Designing a minibinder against a gammaproteobacterial outer membrane usher protein

Target sequence: MDIENSVITTTLTEGAIGYAKLDTRKGYQIMGVIRLADGSHPPLGISVKDETSHKELGLVADGGFVYLNGIQDDSKLTLRWGDKSCFIQPPKSSNLTTGTVILPCIS

Starting binder sequence: SVYLSRKGDFVELLRAIRSKRDFVFEEKDLKIEYSAKKRELRVRDGNREVVATSKPKIQRLAAILGSSGEFSLEEFRRALQ

The two are predicted to dock like this:
């Protein structure tokens, strides 16, 4: 992908630190805390991706916290690190709450 | 690739916050600063900025910086509410 000033800003901000106005009609957002079956969380910096589109929706922060952008109602999310993986079924847009949602990630 | 470079900056920010170290990222009109002394996380876009000064708000703002897509500073403010 070619990188120019305007293209760099747009391309660099998809799945990266950055900003711009977003058309939220493409999906919804969740502030969540990812938890594995043993109560732990994935490592810092692990990508959360839509299984179908392979788009990165966010990166895991401290304690398993994550802000995900671009979730669709039929989305299934995947995380992979080392030889491990797990899947998240996000809540539907009709069932969203205003707080932080616990996101079980099932192997 | 692009993800690896971005992931590195994100991880370094979070390590700095955890380790109580200052952090600066600056590229074009975007500046992201963590001041350990002030316990402040700032995101500036040109002449507009969002500042998080409490632990919960710093955690939320940092998480948003790791998300996909492009956000205006107004949308950062809404997501921090």

All structures and effects on binding described here come from a computer model's assessment of the interface, and none has been measured.

1. What happens when the starting binder, the current lead at the outset, receives K7T in helix 1 and S67Y in the loop after helix 2? The pair is predicted to weaken binding greatly. Binder K7 rests against target G45 and hydrogen-bonds to its backbone, while binder S67 sits against target Y67. The new design cannot be placed reliably. Threonine may be too short to reach G45, or tyrosine too bulky for the loop, and neither is kept.

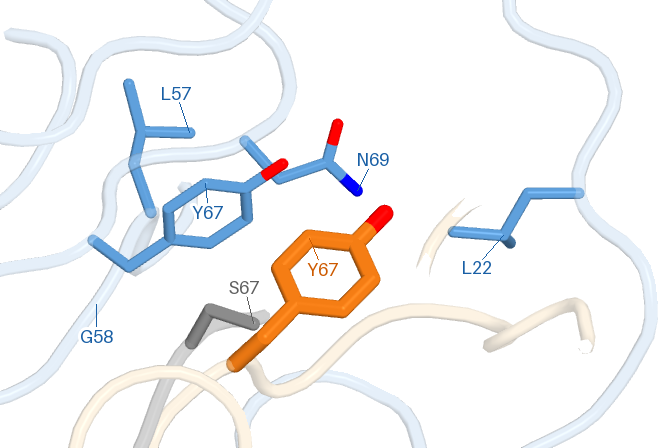
Binder S67Y is overlaid on the earlier pose near target L22, L57, G58, Y67 and N69, with the old side chain gray, the new one orange and target residues blue. Throughout, dashed lines are the polar contacts of just the one model drawn; the discussion ignores those that don't recur across predictions.

2. How does the binder fare with L14V in helix 1 and A79I in helix 3? It is predicted to bind far better. The pose adjusts, and binder V14 keeps the leucine's contacts with target L44 and A61 while adding D62. Binder I79 reaches target Y67, where alanine had no consistent partner. A shorter side chain may let helix 1 settle closer while a longer hydrophobic one meets the aromatic ring, but the credit cannot be divided. This design becomes the current lead, and both replacements carry forward.

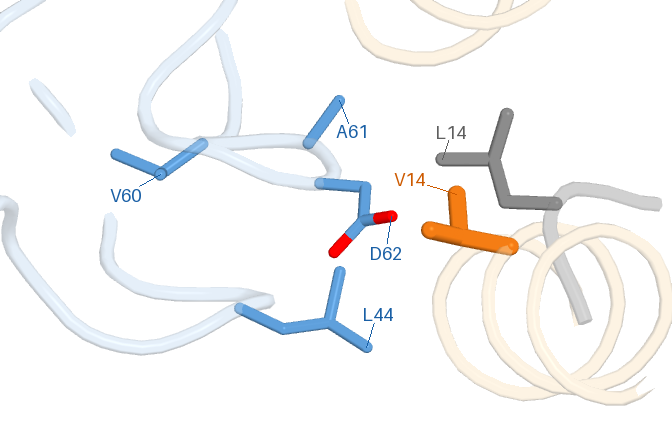
Binder L14V is shown with target L44, V60, A61 and D62.

3. What follows from G8S in helix 1 together with S68G in the loop after helix 2? Both are predicted to be tolerated, with little net change. Binder position 8 has no regular target contact either way. Binder S68 hydrogen-bonds to the backbone of target E56 and, through its own backbone, to N69, whereas glycine only grazes E56 and L57 in a shifted pose. Those bonds appear dispensable, and the current lead stands.

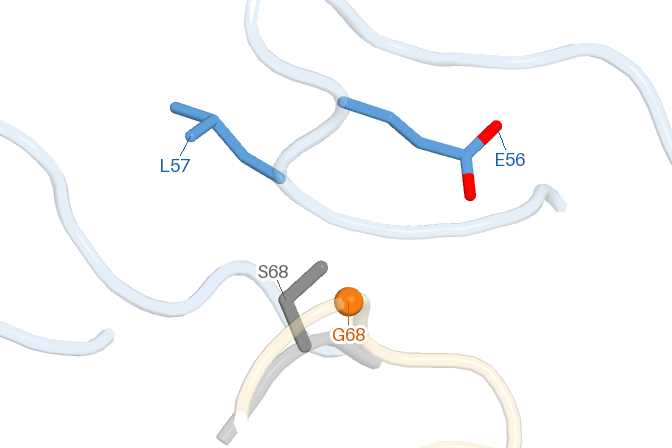
Binder S68G is shown with target E56 and L57.

4. What is the effect of F10Y in helix 1 combined with G66R in helix 2? This design is much less likely to bind, by the model, and is dropped. Binder F10 lies on target L59, V60 and A61, and binder G66 shares a backbone hydrogen bond with L59. No dependable pose emerges after the replacements. A hydroxyl may suit that nonpolar patch poorly, or arginine may not fit where the backbones meet.

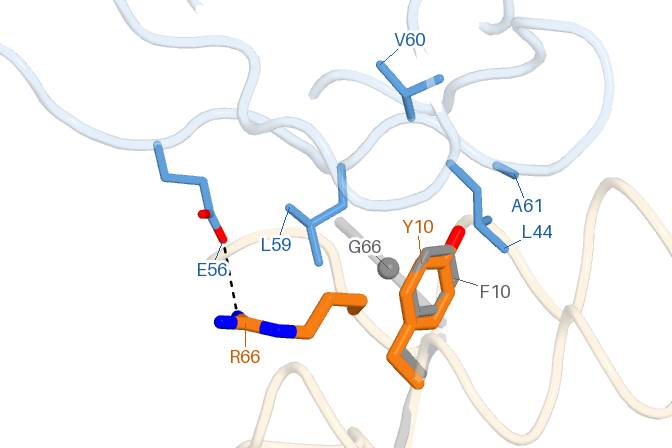
Binder F10Y and G66R are shown with target L44, E56, L59, V60 and A61.

5. Does Q59M, in helix 2, make a difference? Predicted binding stays about the same. The binder's glutamine and methionine both lean on target F65, although the pose moves somewhat. The ring seems to accept either flexible side chain, with no evident reward for a more hydrophobic one, so Q59 stays.

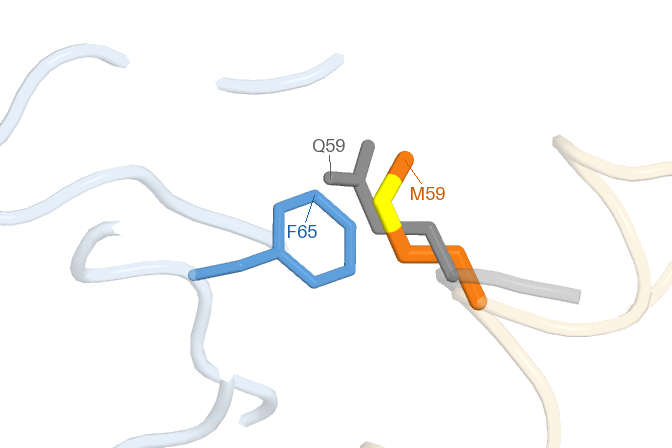
Binder Q59M is shown with target F65.

6. What does A52R do in the binder's fourth strand? It is predicted to be severely damaging and is discarded. Binder A52 has no lasting target contact, yet the arginine design has no reliable pose. Lost contacts at this position cannot explain that. The long, charged side chain might disturb the binder's fold or crowd the target's nearby N-terminus.

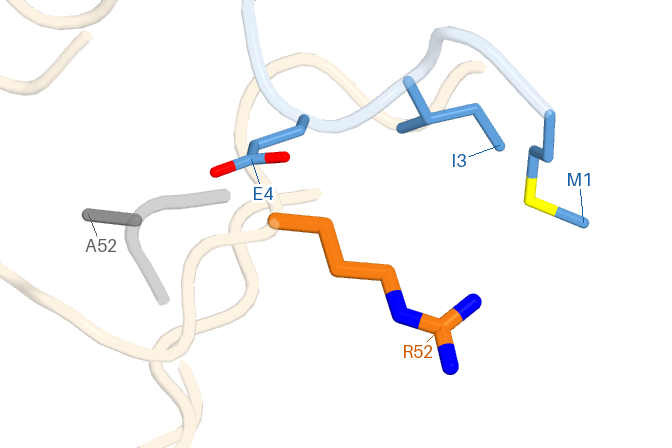
Binder A52R is overlaid on the earlier pose near target M1, I3 and E4.

7. How does F10Y perform when paired with I32M in strand 2? The model predicts much weaker binding, so the current lead is retained. Binder Y10 still touches target L59 and A61 but misses V60, and binder V14 loses A61 as the pose shifts. Position 32 stays out of the interface. A second loss involving F10Y suggests that the hydroxyl is unwelcome, though I32M could also unsettle the fold.

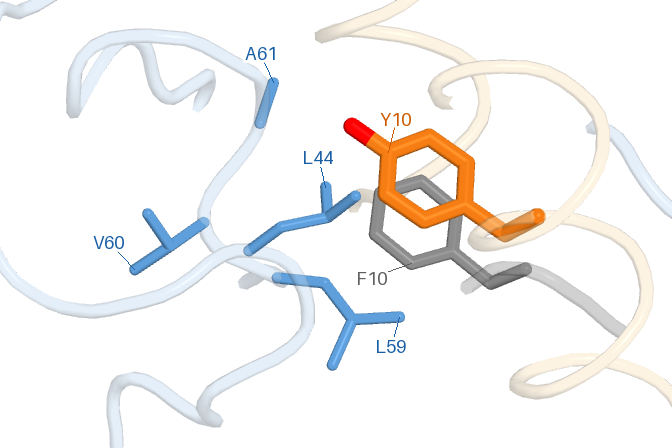
Binder F10Y is shown with target L44, L59, V60 and A61.

8. What about S68L on its own? It is predicted to be tolerated, without a gain, and is not adopted. Binder L68 rests against target E56 in place of the serine's hydrogen bonds to E56 and N69. The pose shifts, and binder V14 slips off target A61. As with glycine, giving up these bonds seems to cost little.

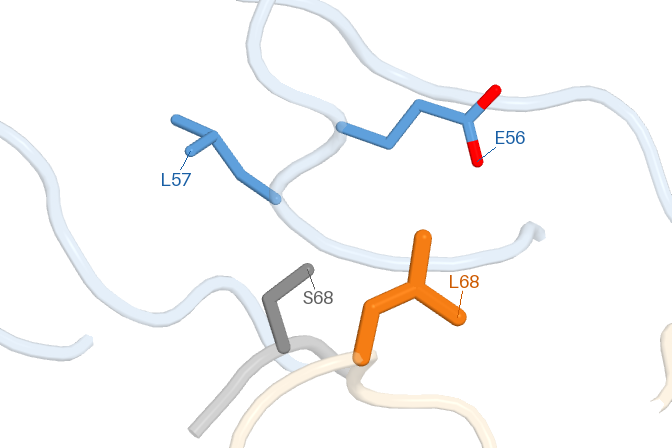
Binder S68L is shown with target E56 and L57.

9. How do the neighboring replacements R78N and I79P in helix 3 turn out? The design is predicted to bind far worse and is set aside. Binder position 78 has no persistent target contact before or after, but proline at 79 loses the isoleucine's contact with target Y67, and the binder takes up a different pose. Proline lacks a backbone NH and may distort the helix, although R78N could share the blame.

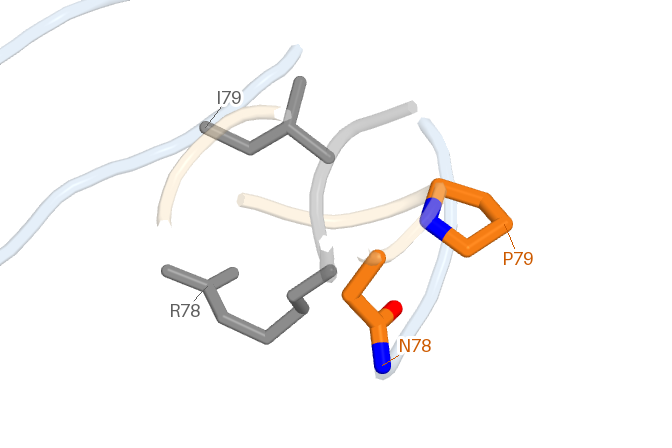
Binder I79P and R78N are shown with the old binder laid onto the new pose and no target residue close enough to draw.

10. What comes of reversing a charge in helix 1 with R18E? Predicted binding is essentially unchanged, and the current lead remains. Binder R18 touches target D62 and forms a salt bridge with it. Glutamate keeps the contact but puts like charges close together, and binder V14 loses target A61 in the shifted pose. The lack of a penalty suggests that this salt bridge contributes little.

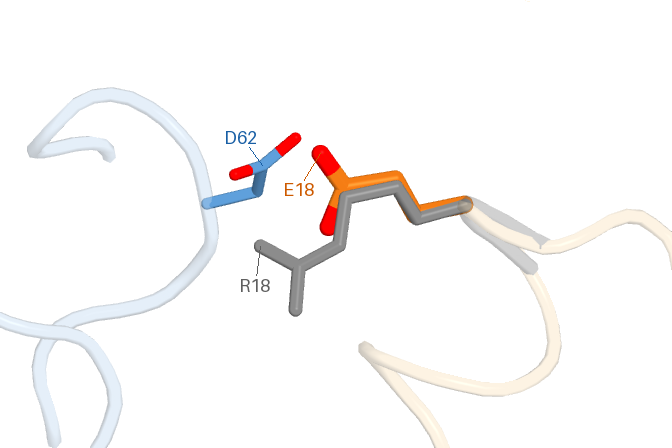
Binder R18E is shown with target D62, with the old binder laid onto the new pose.

11. And if the same position takes R18Y? This replacement is predicted to weaken binding and is not kept. The pose shifts, and binder Y18 scarcely reaches target D62, which arginine both touched and paired with. Since glutamate is tolerated, the missing salt bridge is an unlikely explanation by itself. A flexible, charged side chain may simply suit this spot better than a rigid ring.

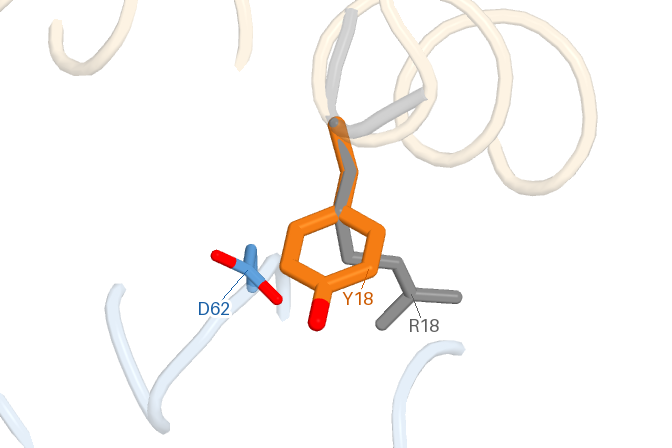
Binder R18Y is shown with target D62, with the old binder laid onto the new pose.

12. What results from R48D in strand 4 plus E74R in helix 3? By the model, the binder is far less likely to bind, and both are dropped. Neither original residue has a regular target contact, yet the new design cannot be positioned with confidence. The contacts offer no explanation, though reversing these charges might upset interactions within the binder.

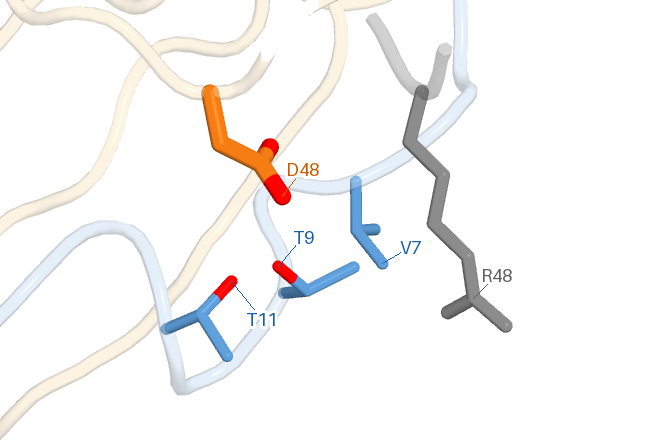
Binder R48D is overlaid on the earlier pose near target V7, T9 and T11.

13. How does the design respond to V50I in strand 4 and T53V in the following loop? It is predicted to bind about as well as the current lead, which stays in place. Neither binder position engages the target consistently, before or after. The pose shifts and binder V14 loses target A61, but these modest replacements among branched side chains have no apparent net effect.

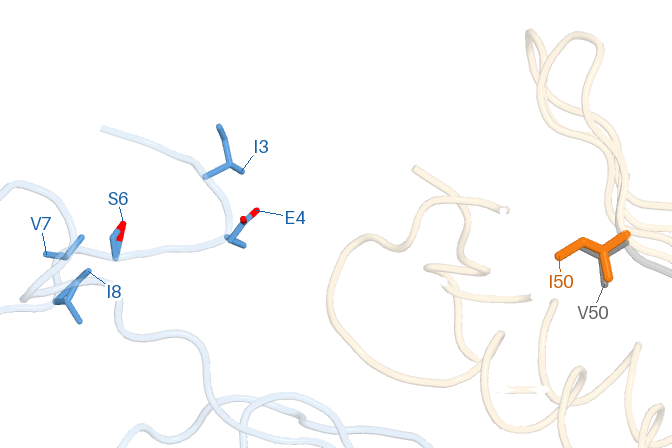
Binder V50I is shown with target I3, E4, S6, V7 and I8.

14. What does P56K bring to helix 2? It is predicted to strengthen binding. Neither proline nor lysine at this binder position holds a target contact, and the shifted pose even separates binder V14 from target A61, so the contacts do not account for the gain. Lysine may let the helix sit more favorably. This design, with L14V, A79I and P56K, becomes the current lead.

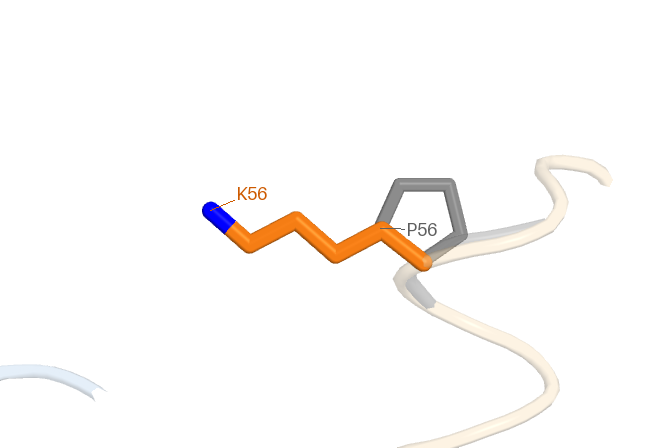
Binder P56K is shown with the old binder laid onto the new pose and no target residue close enough to draw.

15. What happens when V14L restores the original leucine and S67M enlarges a loop residue? Together they are predicted to be highly damaging, and neither is retained. Binder L14 keeps target L44 but trades D62 for A61, while binder M67 adds target N69 to the serine's contact with Y67. The result fits a preference for compact side chains at both sites, as designs 1 and 2 hint, but neither position is tested alone.

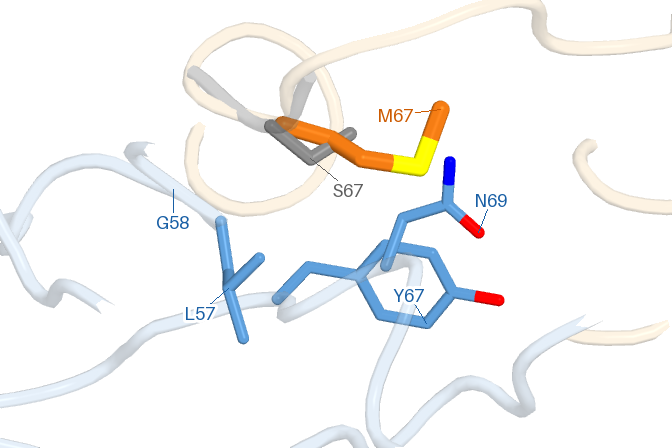
Binder S67M is shown with target L57, G58, Y67 and N69.

16. Does S35D in strand 2 alter the picture? The replacement is predicted to be neutral. Binder position 35 lies away from the target as either serine or aspartate, so the added charge presumably has nothing there to attract or repel. The current lead is unchanged.

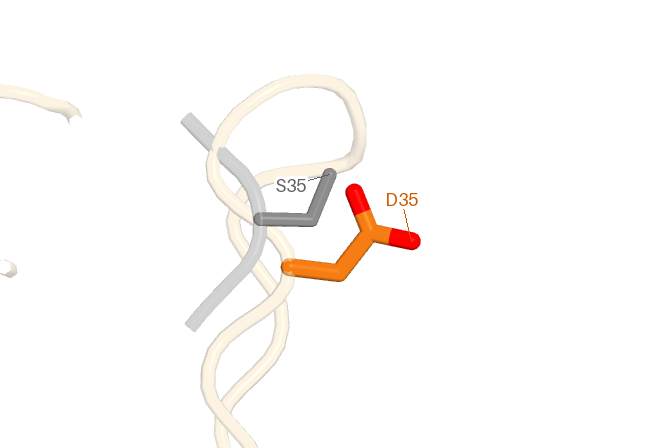
Binder S35D is shown with no target residue close enough to draw.

17. How does F10W fare alongside I32V? The design is predicted to bind worse and is not carried forward. Binder W10 retains target L59, V60 and A61 and adds L44, while position 32 remains out of contact. As the pose shifts, binder R18 presses against target D62, and binder R60 and A63 meet target F65. The extra contacts bring no predicted benefit, perhaps because the larger ring displaces helix 1 or because I32V loosens the fold.

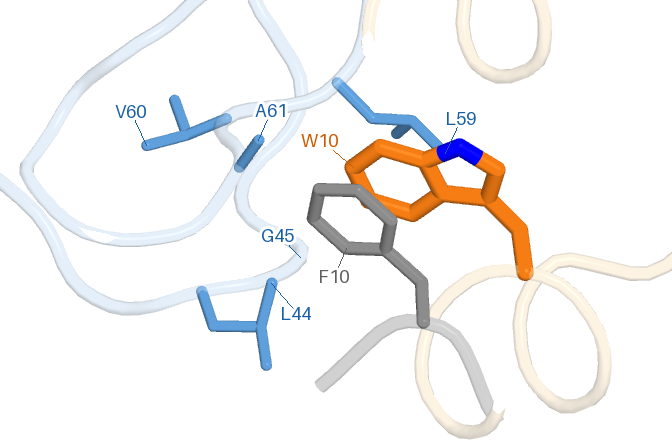
Binder F10W is shown with target L44, G45, L59, V60 and A61.

18. What is the result of R18K? The model finds it about as likely to bind as the current lead, so arginine stays. Binder K18 preserves the salt bridge and lies against target D62, while a shift in pose returns binder V14 to target A61. Lysine joins arginine and glutamate as a flexible, charged residue that fits here.

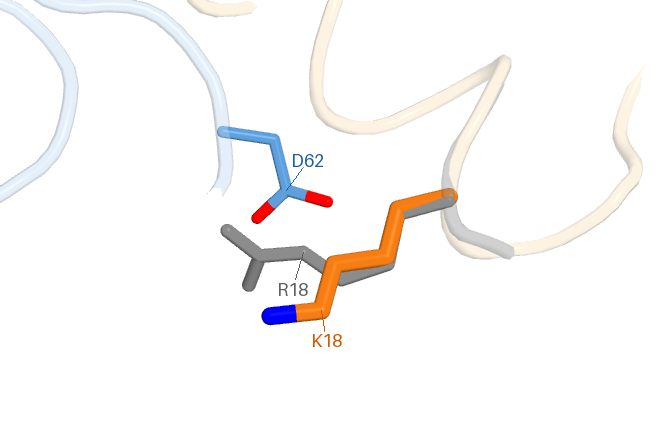
Binder R18K is shown with target D62, with the old binder laid onto the new pose.

19. What does A63H do in helix 2? Binding is predicted to weaken, and the replacement is not kept. Binder A63 nestles against target V66, whereas histidine touches A61 and F65 instead. Binder Q59 loses target F65, although binder R18 gains closer contact with target D62. The bulkier, polar ring probably fits poorly where a methyl group suffices.

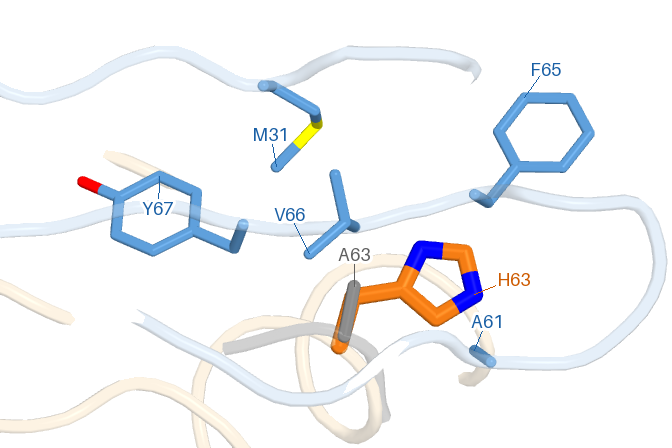
Binder A63H is shown with target M31, A61, F65, V66 and Y67.

The best design overall is design 14, which carries L14V, P56K and A79I. It has a confidently modelled interface and is predicted to bind far better than the starting binder.

Final binder sequence: SVYLSRKGDFVELVRAIRSKRDFVFEEKDLKIEYSAKKRELRVRDGNREVVATSKKKIQRLAAILGSSGEFSLEEFRRILQ

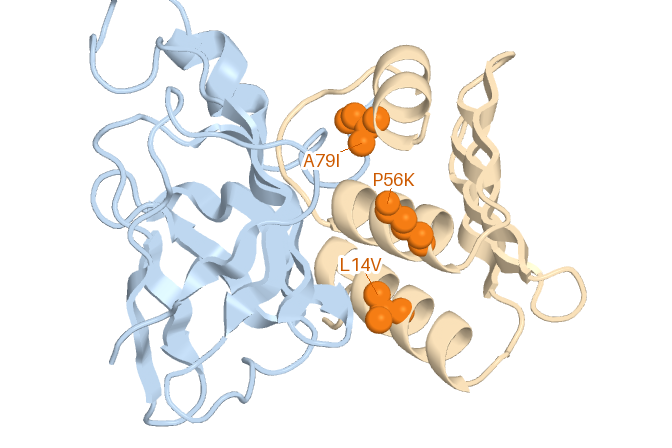
The whole final complex has the target in pale blue, the binder in pale orange and the side chains that differ from the start as orange spheres.

The predictions favor a closely fitted, largely nonpolar interface. In binder helix 1, F10 covers target L59, V60 and A61, V11 and V14 meet L44, and K7 lies against G45 and L59. Phenylalanine at 10 and the compact valine at 14 look preferable, although the evidence comes from paired replacements. Position 18, beside target D62, accepts a flexible residue of either charge better than tyrosine.

In binder helix 2, Q59 or methionine suits target F65, R60 and I64 meet M31, and the small A63 fits against V66. Binder G66 hydrogen-bonds to the backbone of target L59. Target Y67 is surrounded by binder I64, S67, F71 and I79, and the predictions favor keeping serine at 67 and a hydrophobic side chain at 79. Binder position 68 is permissive despite its hydrogen bonds, and lysine is preferred to proline at 56 even without a direct contact.

The predictions argue against R18Y, A52R and A63H individually. They also discourage, with less certainty about the cause, combinations that shorten binder K7, enlarge positions 10, 14, 66 or 67, put proline at 79, or reverse the charges at 48 and 74. What this target appears to want is side chains sized to its surface, since extra contacts alone do not ensure better predicted binding.